# Mutating a minibinder against a plant cytochrome b5 domain

A tryptophan, the only one in the target sequence, sat among the tyrosines and phenylalanines of the binding site. The target was the cytochrome b5 heme-binding domain of membrane-associated progesterone-binding protein 4 from Arabidopsis thaliana.

Target sequence: KRLFSAEELALYNGTDETLPILLGILGSVFDVTKGKFHYGSGGGYNHFAGRDASRAFVSGNFTGDGLTDSLQGLSSSEVKSIVDWRGFYSRTYTPVGKLV

Starting minibinder, 93 residues: MRKRYALLVDEDGNAVLARIVRDGNRYTIEFFDAKSGEITELSPVFSSSYSASDKQIISLGLAAAGIEADADNATWLTEEEYEELIEELERLQ

The two are predicted to dock like this:
Amino acid sequence: KRLFSAEELALYNGTDETLPILLGILGSVFDVTKGKFHYGSGGGYNHFAGRDASRAFVSGNFTGDGLTDSLQGLSSSEVKSIVDWRGFYSRTYTPVGKLV
Amino acid sequence: MRKRYALLVDEDGNAVLARIVRDGNRYTIEFFDAKSGEITELSPVFSSSYSASDKQIISLGLAAAGIEADADNATWLTEEEYEELIEELERLQ
């Protein structure tokens, strides 16, 4: 099992085409390279790439605007929603590690 | 409960059909990808905040499913149009 720091994960944000594109959801890191249309440089969801994207799934309408960089302040229903999104990503994309 | 239907075109020019079911705050979405003939279901596609539009839900679903289509280019369909198109596309598989 591979472990990623936030700094290391940030290298996989789609700017280097020789690297996979990775994103994190609730501490799980996924290889989303096959979704590069969305997650790559210039894609509509590139802001998910190379980071913990958990809060983006529960926005203030998918923006995460004004929230902390943790799950603090999220309702139980919002946390459940992120858990369910993580489950979907695990079926669609390749889990490759954990955030530390 | 509301249903919405859309036709999208992926980067290769293939049709992608989308069905959204909205029941209050709950959303589900189903994609039929004509390129592969596969149905991708985001069940459970979990409720988002009340502010999410149908287009935003399609957009996030496309990204989560890895389907290379842009929700901003969706053509909205009636249920009858959707059913005719999906039957025709399935027949071509």
């Amino acid at each position: 099992k591979r472990l990623f720091s936030a700094e290391e994960l940030a290298l996989y944000n789609g700017t280097d085409e020789t690297l996979p594109i990775l994103l994190g959801i609730l501490g799980s890191v996924f290889d989303v390279t096959k979704g590069k249309f969305h997650y790559g440089s210039g894609g509509g969801y590139n802001h998910f790439a190379g980071r913990d994207a958990s809060r983006a799934f529960v926005s203030g309408n998918f923006t995460g605007d004004g929230l902390t960089d943790s799950l603090q302040g999220l309702s139980s229903s919002e946390v459940k929603s992120i858990v369910d999104w993580r489950g979907f990503y695990s079926r669609t994309y390749t889990p490759v590690g954990k955030l530390v | 409960m509301r249903k919405r239907y859309a036709l999208l075109v992926d980067e290769d020019g293939n049709a992608v059909l989308a069905r959204i079911v909205r029941d209050g705050n709950r959303y589900t979405i189903e994609f039929f990808d004509a390129k592969s003939g596969e149905i991708t279901e985001l069940s459970p596609v979990f409720s988002s905040s009340y502010s999410a539009s149908d287009k935003q839900i399609i957009s996030l679903g496309l990204a989560a499913a890895g389907i290379e289509a842009d929700a901003d280019n969706a053509t909205w369909l009636t249920e009858e149009e959707y059913e005719e198109l999906i039957e025709e596309l399935e027949r071509l598989q």

All structures and effects on binding were predicted by computer rather than measured.

At the start, the binder's first helix laid Leu60 and Ala64 against that tryptophan, Trp85, and Ala63 against target His38, Tyr39 and Tyr45. The binder's fourth strand reached target Phe88. Each variant was made from, and compared with, the best design so far, called the incumbent.

## 1. p.Leu77Ile

Variant p.Leu77Ile showed essentially no change in predicted affinity. Neither side chain made steady contact with the target from this binder loop, so the swap presumably left the interface undisturbed. The starting design remained the incumbent.

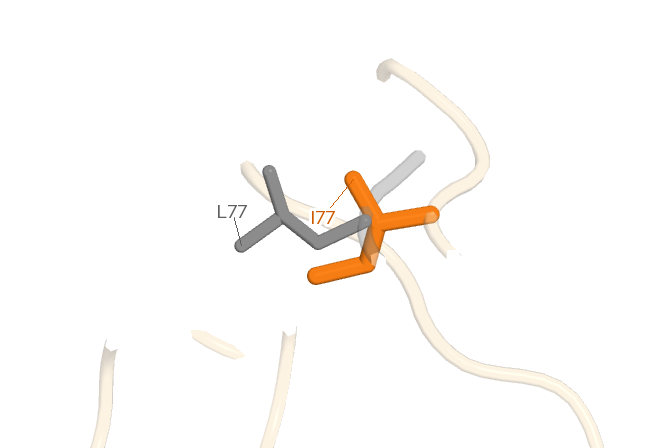
The p.Leu77Ile mutation, old side chain gray and new orange; target residues, blue in close-ups, were too distant to draw. Each close-up shows one of several predicted models, with close polar atoms joined by dashes; the discussion ignores those that don't recur across predictions.

## 2. p.Pro44Met

Binding was modelled for p.Pro44Met, which helped slightly. Proline on the binder's fourth strand had no steady target partner, whereas methionine rested against target Trp85. Its long, flexible, nonpolar side chain suits an aromatic surface, which may explain the gain. This variant became the incumbent.

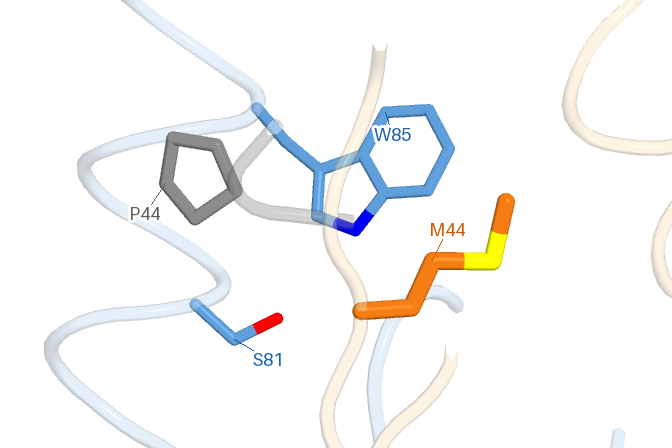
The p.Pro44Met mutation near target Ser81 and Trp85, with the old binder overlaid on the new pose.

## 3. p.Met44Ile + p.Asp70Met

With p.Met44Ile + p.Asp70Met, the predicted association deteriorated. Binder Ile44 still met target Trp85, and Met70, in a binder loop, lay against target Phe37, which aspartate had only grazed. Among other shifts, binder Leu42 lost target Trp85. Branched isoleucine may have fitted the strand's surroundings less well, but neither mutation was tested alone. Both were discarded.

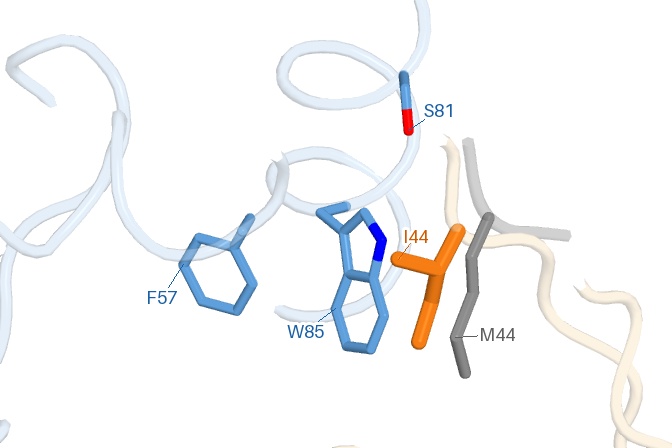
The p.Met44Ile mutation with target Phe57, Ser81 and Trp85.

## 4. p.Ile39Leu + p.Val45Ser

The takeaway for p.Ile39Leu + p.Val45Ser was that predicted binding held steady. On the binder's fourth strand, position 39 had no lasting target contact either way. Ser45 gave up valine's packing against target Ser81 but kept the backbone hydrogen bond, suggesting that the packing contributed little. The incumbent stayed.

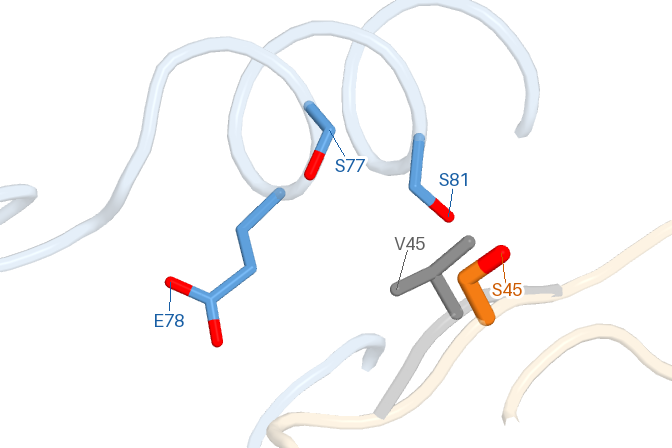
The p.Val45Ser mutation with target Ser77, Glu78 and Ser81.

## 5. p.Ala65Thr + p.Ile67Asn

The p.Ala65Thr + p.Ile67Asn change hurt predicted binding badly. Binder Ala65, in the first helix, had nestled against target Phe88; threonine only brushed that ring and target Thr92. Binder loop position 67 kept its backbone hydrogen bond to target His38. Threonine suits helices less well than alanine, and asparagine removes hydrophobic bulk, so either could have unsettled this region. Neither was kept.

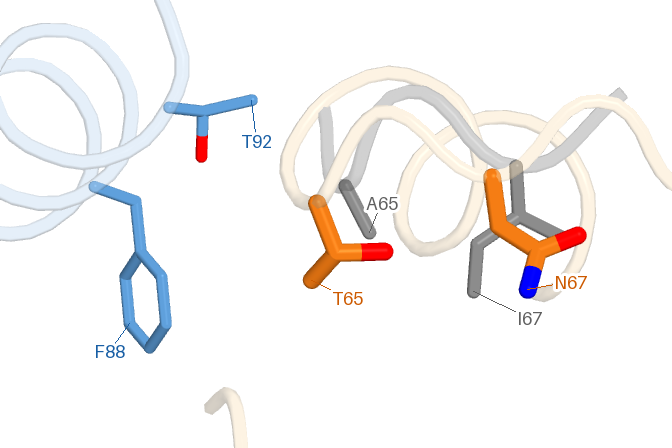
The p.Ala65Thr + p.Ile67Asn mutations with target Phe88 and Thr92.

## 6. p.Asn14Asp + p.Thr40Tyr

Variant p.Asn14Asp + p.Thr40Tyr brought a gain in predicted affinity. Position 14, on the binder's second strand, made no steady target contact before or after. On the fourth strand, Tyr40 met target Phe88, as threonine had. An aromatic ring offers phenylalanine a broader surface, a plausible explanation, although the pair was never separated. Both mutations entered the incumbent.

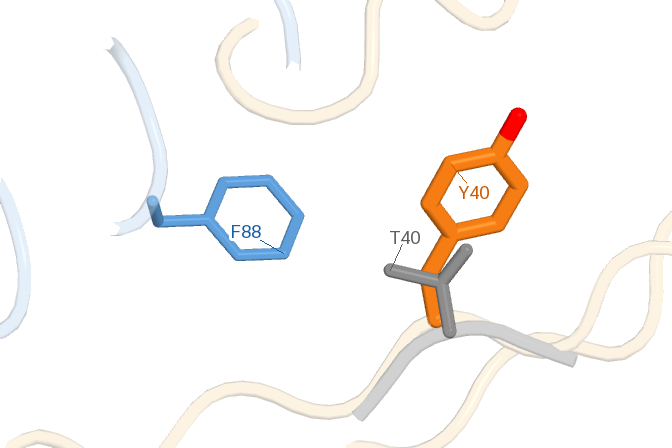
The p.Thr40Tyr mutation with target Phe88.

## 7. p.Phe46Asn + p.Glu68Arg

Binding was modelled for p.Phe46Asn + p.Glu68Arg, which weakened it. Binder Phe46 had lain against target Phe57 and Val58, while the smaller, polar asparagine scarcely reached Val58. Its loop neighbour Ser47 lost hydrogen bonds to target Val58 and Glu78. In another binder loop, Arg68 preserved glutamate's contact with target Phe37. Lost hydrophobic packing was a likely cause, though the charge reversal could also have mattered. The incumbent stood.

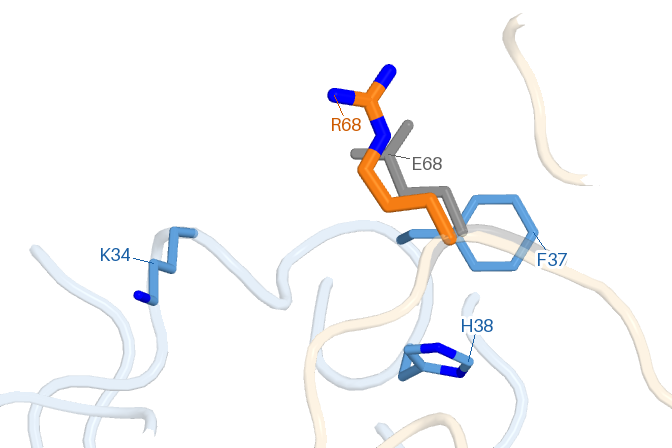
The p.Glu68Arg mutation with target Lys34, Phe37 and His38.

## 8. p.Leu42Phe + p.Leu62His

With p.Leu42Phe + p.Leu62His, the computed association deteriorated sharply. Phe42, on the binder's fourth strand, retained leucine's contacts with target Trp85 and Phe88, and binder helix position 62 still only skimmed target His38. These local contacts did not explain so large a loss. Neither mutation was carried forward.

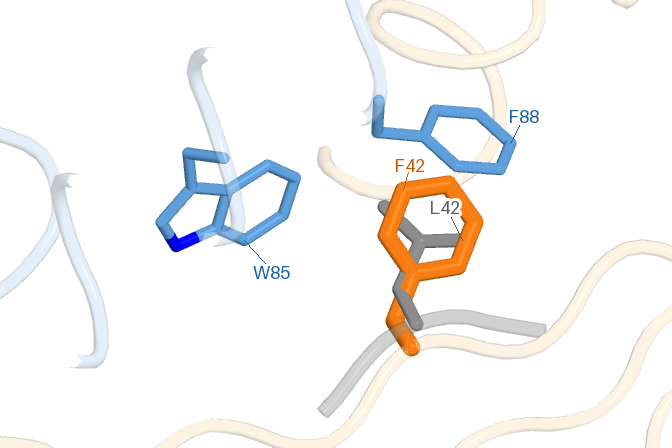
The p.Leu42Phe mutation with target Trp85 and Phe88.

## 9. p.Phe46Asn + p.Tyr50Leu

For p.Phe46Asn + p.Tyr50Leu, the upshot was weaker predicted binding. Binder Asn46 again forfeited the packing against target Phe57 and Val58. In the same loop, Leu50 kept tyrosine's contacts with target Ser59 and Gly60 and added a backbone hydrogen bond to that serine. A second loss involving Asn46 suggested that the nonpolar patch preferred phenylalanine, without isolating the effect. The incumbent was unchanged.

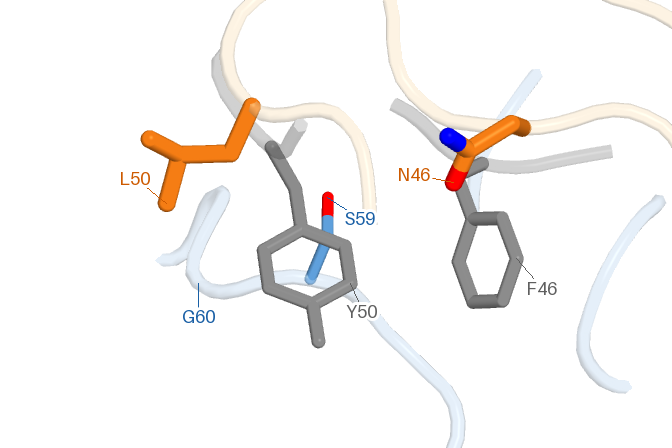
The p.Phe46Asn + p.Tyr50Leu mutations near target Ser59 and Gly60, with the old binder overlaid on the new pose.

## 10. p.Ile67Asn + p.Ala69Tyr

The p.Ile67Asn + p.Ala69Tyr change greatly reduced predicted binding. Contacts from this binder loop looked much as before: position 67 kept its backbone bond to target His38, and position 69 only grazed target Phe37 and His38. Elsewhere, binder Leu60 lost its backbone bond to target Tyr45. Both Asn67 variants fared very poorly, so isoleucine may have helped brace the adjoining helix, although each carried a second mutation. The pair was dropped.

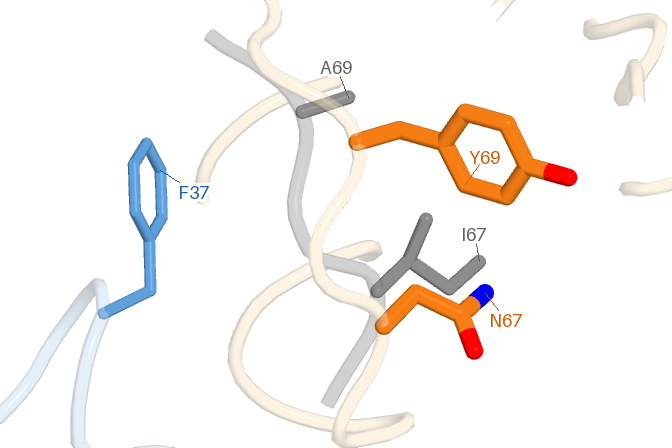
The p.Ile67Asn + p.Ala69Tyr mutations with target Phe37.

## 11. p.Ser36Thr + p.Ser59Gly

Variant p.Ser36Thr + p.Ser59Gly gave a gain in computed affinity. Binder loop position 36 had no steady target contact in either form. In the binder's first helix, Ser59 had packed against and hydrogen-bonded to target Tyr45, which glycine hardly touched. The contacts offered no clear reason for the gain, though removing a side chain might have let the helix settle more comfortably. Both mutations joined the incumbent.

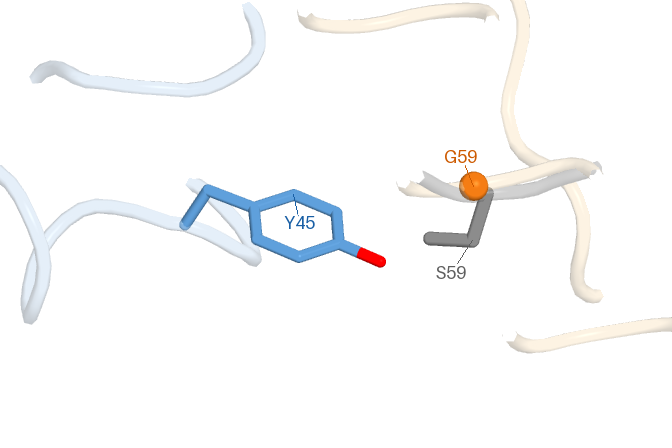
The p.Ser59Gly mutation with target Tyr45.

## 12. p.Leu42Tyr

Binding was modelled for p.Leu42Tyr, which probably hurt it. Leucine on the binder's fourth strand had bridged target Trp85 and Phe88, but tyrosine held only Phe88, and binder Ala64 and Ala65 lost contact with that ring. The larger, more polar side chain may have fitted a little less well. The incumbent kept leucine.

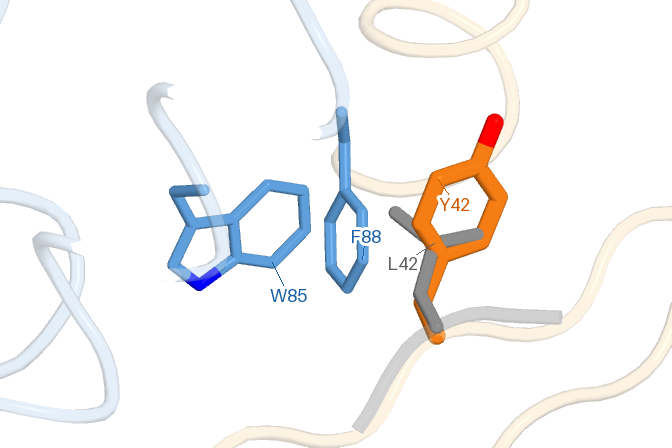
The p.Leu42Tyr mutation with target Trp85 and Phe88.

## 13. p.Leu42Tyr + p.Glu68Ser

With p.Leu42Tyr + p.Glu68Ser, the predicted association weakened. Binder Tyr42 again lacked the contact with target Trp85, while Ser68, like glutamate, touched target Phe37. Binder Ala63 also lost its backbone bond to target Tyr39 and its packing against target Tyr45, hinting at a less well seated helix. Neither mutation was retained.

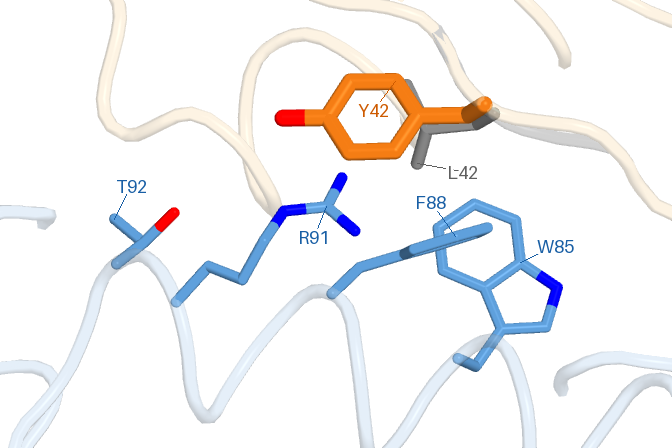
The p.Leu42Tyr mutation with target Trp85, Phe88, Arg91 and Thr92.

## 14. p.Leu42Tyr + p.Ser48Lys

The takeaway for p.Leu42Tyr + p.Ser48Lys was that predicted binding stayed about level. Binder Tyr42 once more missed target Trp85. In the binder loop, Lys48 made only glancing contact with target Glu78, as serine had. Attraction between the opposite charges might have offset a modest cost from tyrosine, but no salt bridge was evident. The incumbent remained.

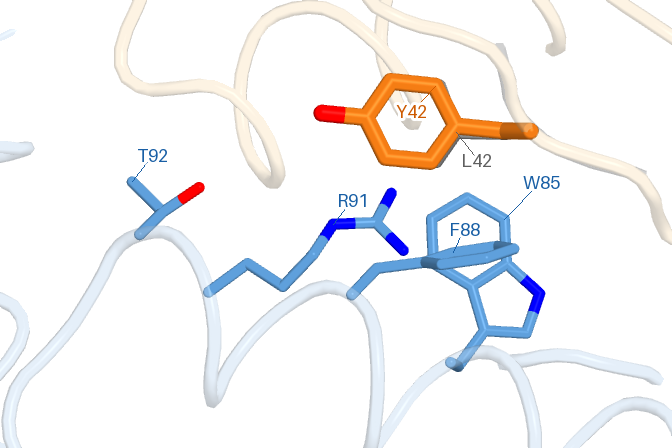
The p.Leu42Tyr mutation in this variant, with target Trp85, Phe88, Arg91 and Thr92.

## 15. p.Phe46Trp + p.Tyr50Asn

The p.Phe46Trp + p.Tyr50Asn change hurt predicted binding. Binder Trp46 lost phenylalanine's packing against target Phe57 and Val58, merely brushing Val58 and Glu78. In the same loop, Asn50 held target Ser59 but let go of Gly60. Fit may therefore have mattered more than aromatic character at binder position 46, though either mutation could have caused the loss. Both were discarded.

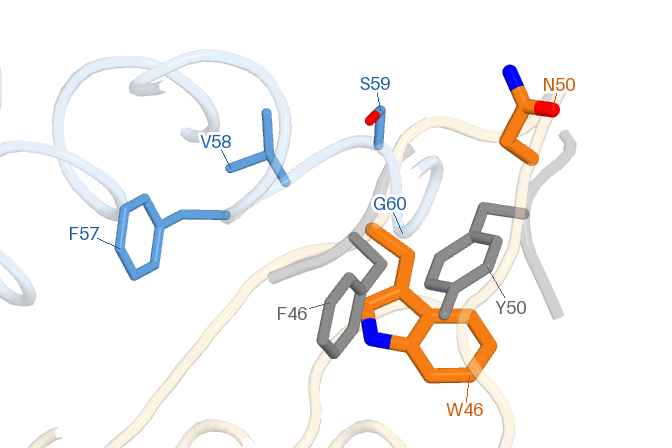
The p.Phe46Trp + p.Tyr50Asn mutations with target Phe57, Val58, Ser59 and Gly60.

## The final design and what the target favored

The best design was variant 11, carrying p.Asn14Asp + p.Ser36Thr + p.Thr40Tyr + p.Pro44Met + p.Ser59Gly. It was predicted to bind far better than the start, with a confidently modelled interface.

Final sequence: MRKRYALLVDEDGDAVLARIVRDGNRYTIEFFDAKTGEIYELSMVFSSSYSASDKQIIGLGLAAAGIEADADNATWLTEEEYEELIEELERLQ

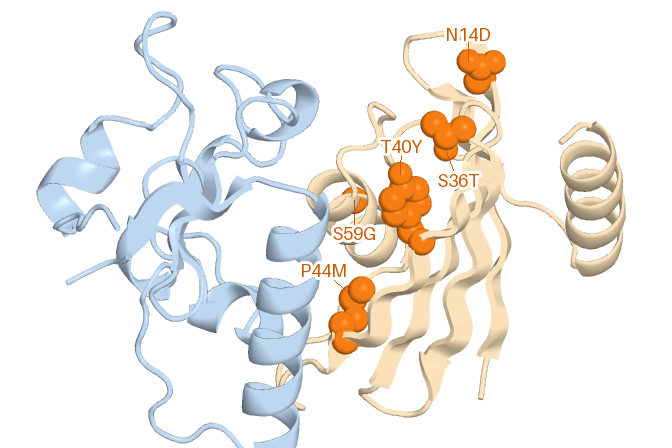
The final complex, target pale blue and binder pale orange, with side chains that differ from the start as orange spheres.

The predictions favored nonpolar cover for target Trp85 and Phe88, supplied on the binder's fourth strand by aromatic Tyr40, aliphatic Leu42 and flexible Met44. Of the retained mutations, only p.Pro44Met was tested alone. Along the binder's first helix, the favored design combined hydrophobic Leu60 with small residues, Gly59 and Ala63 to Ala65, which presumably let the backbone approach its hydrogen-bond partners, target Tyr39, Tyr45, Thr92 and Tyr93. In the binder's loops, it kept Phe46 against target Phe57 and Val58, polar Ser47 bonded to target Val58 and Glu78, Tyr50 over target Ser59 and Gly60, and hydrophobic Ile67 just beyond the helix.

On evidence mostly from paired mutations, the predictions argued against asparagine or tryptophan at binder position 46, asparagine at 67, histidine at 62 and threonine at 65. Aromatic replacements for binder Leu42 never appeared in an improved variant, so leucine remained the favored choice there.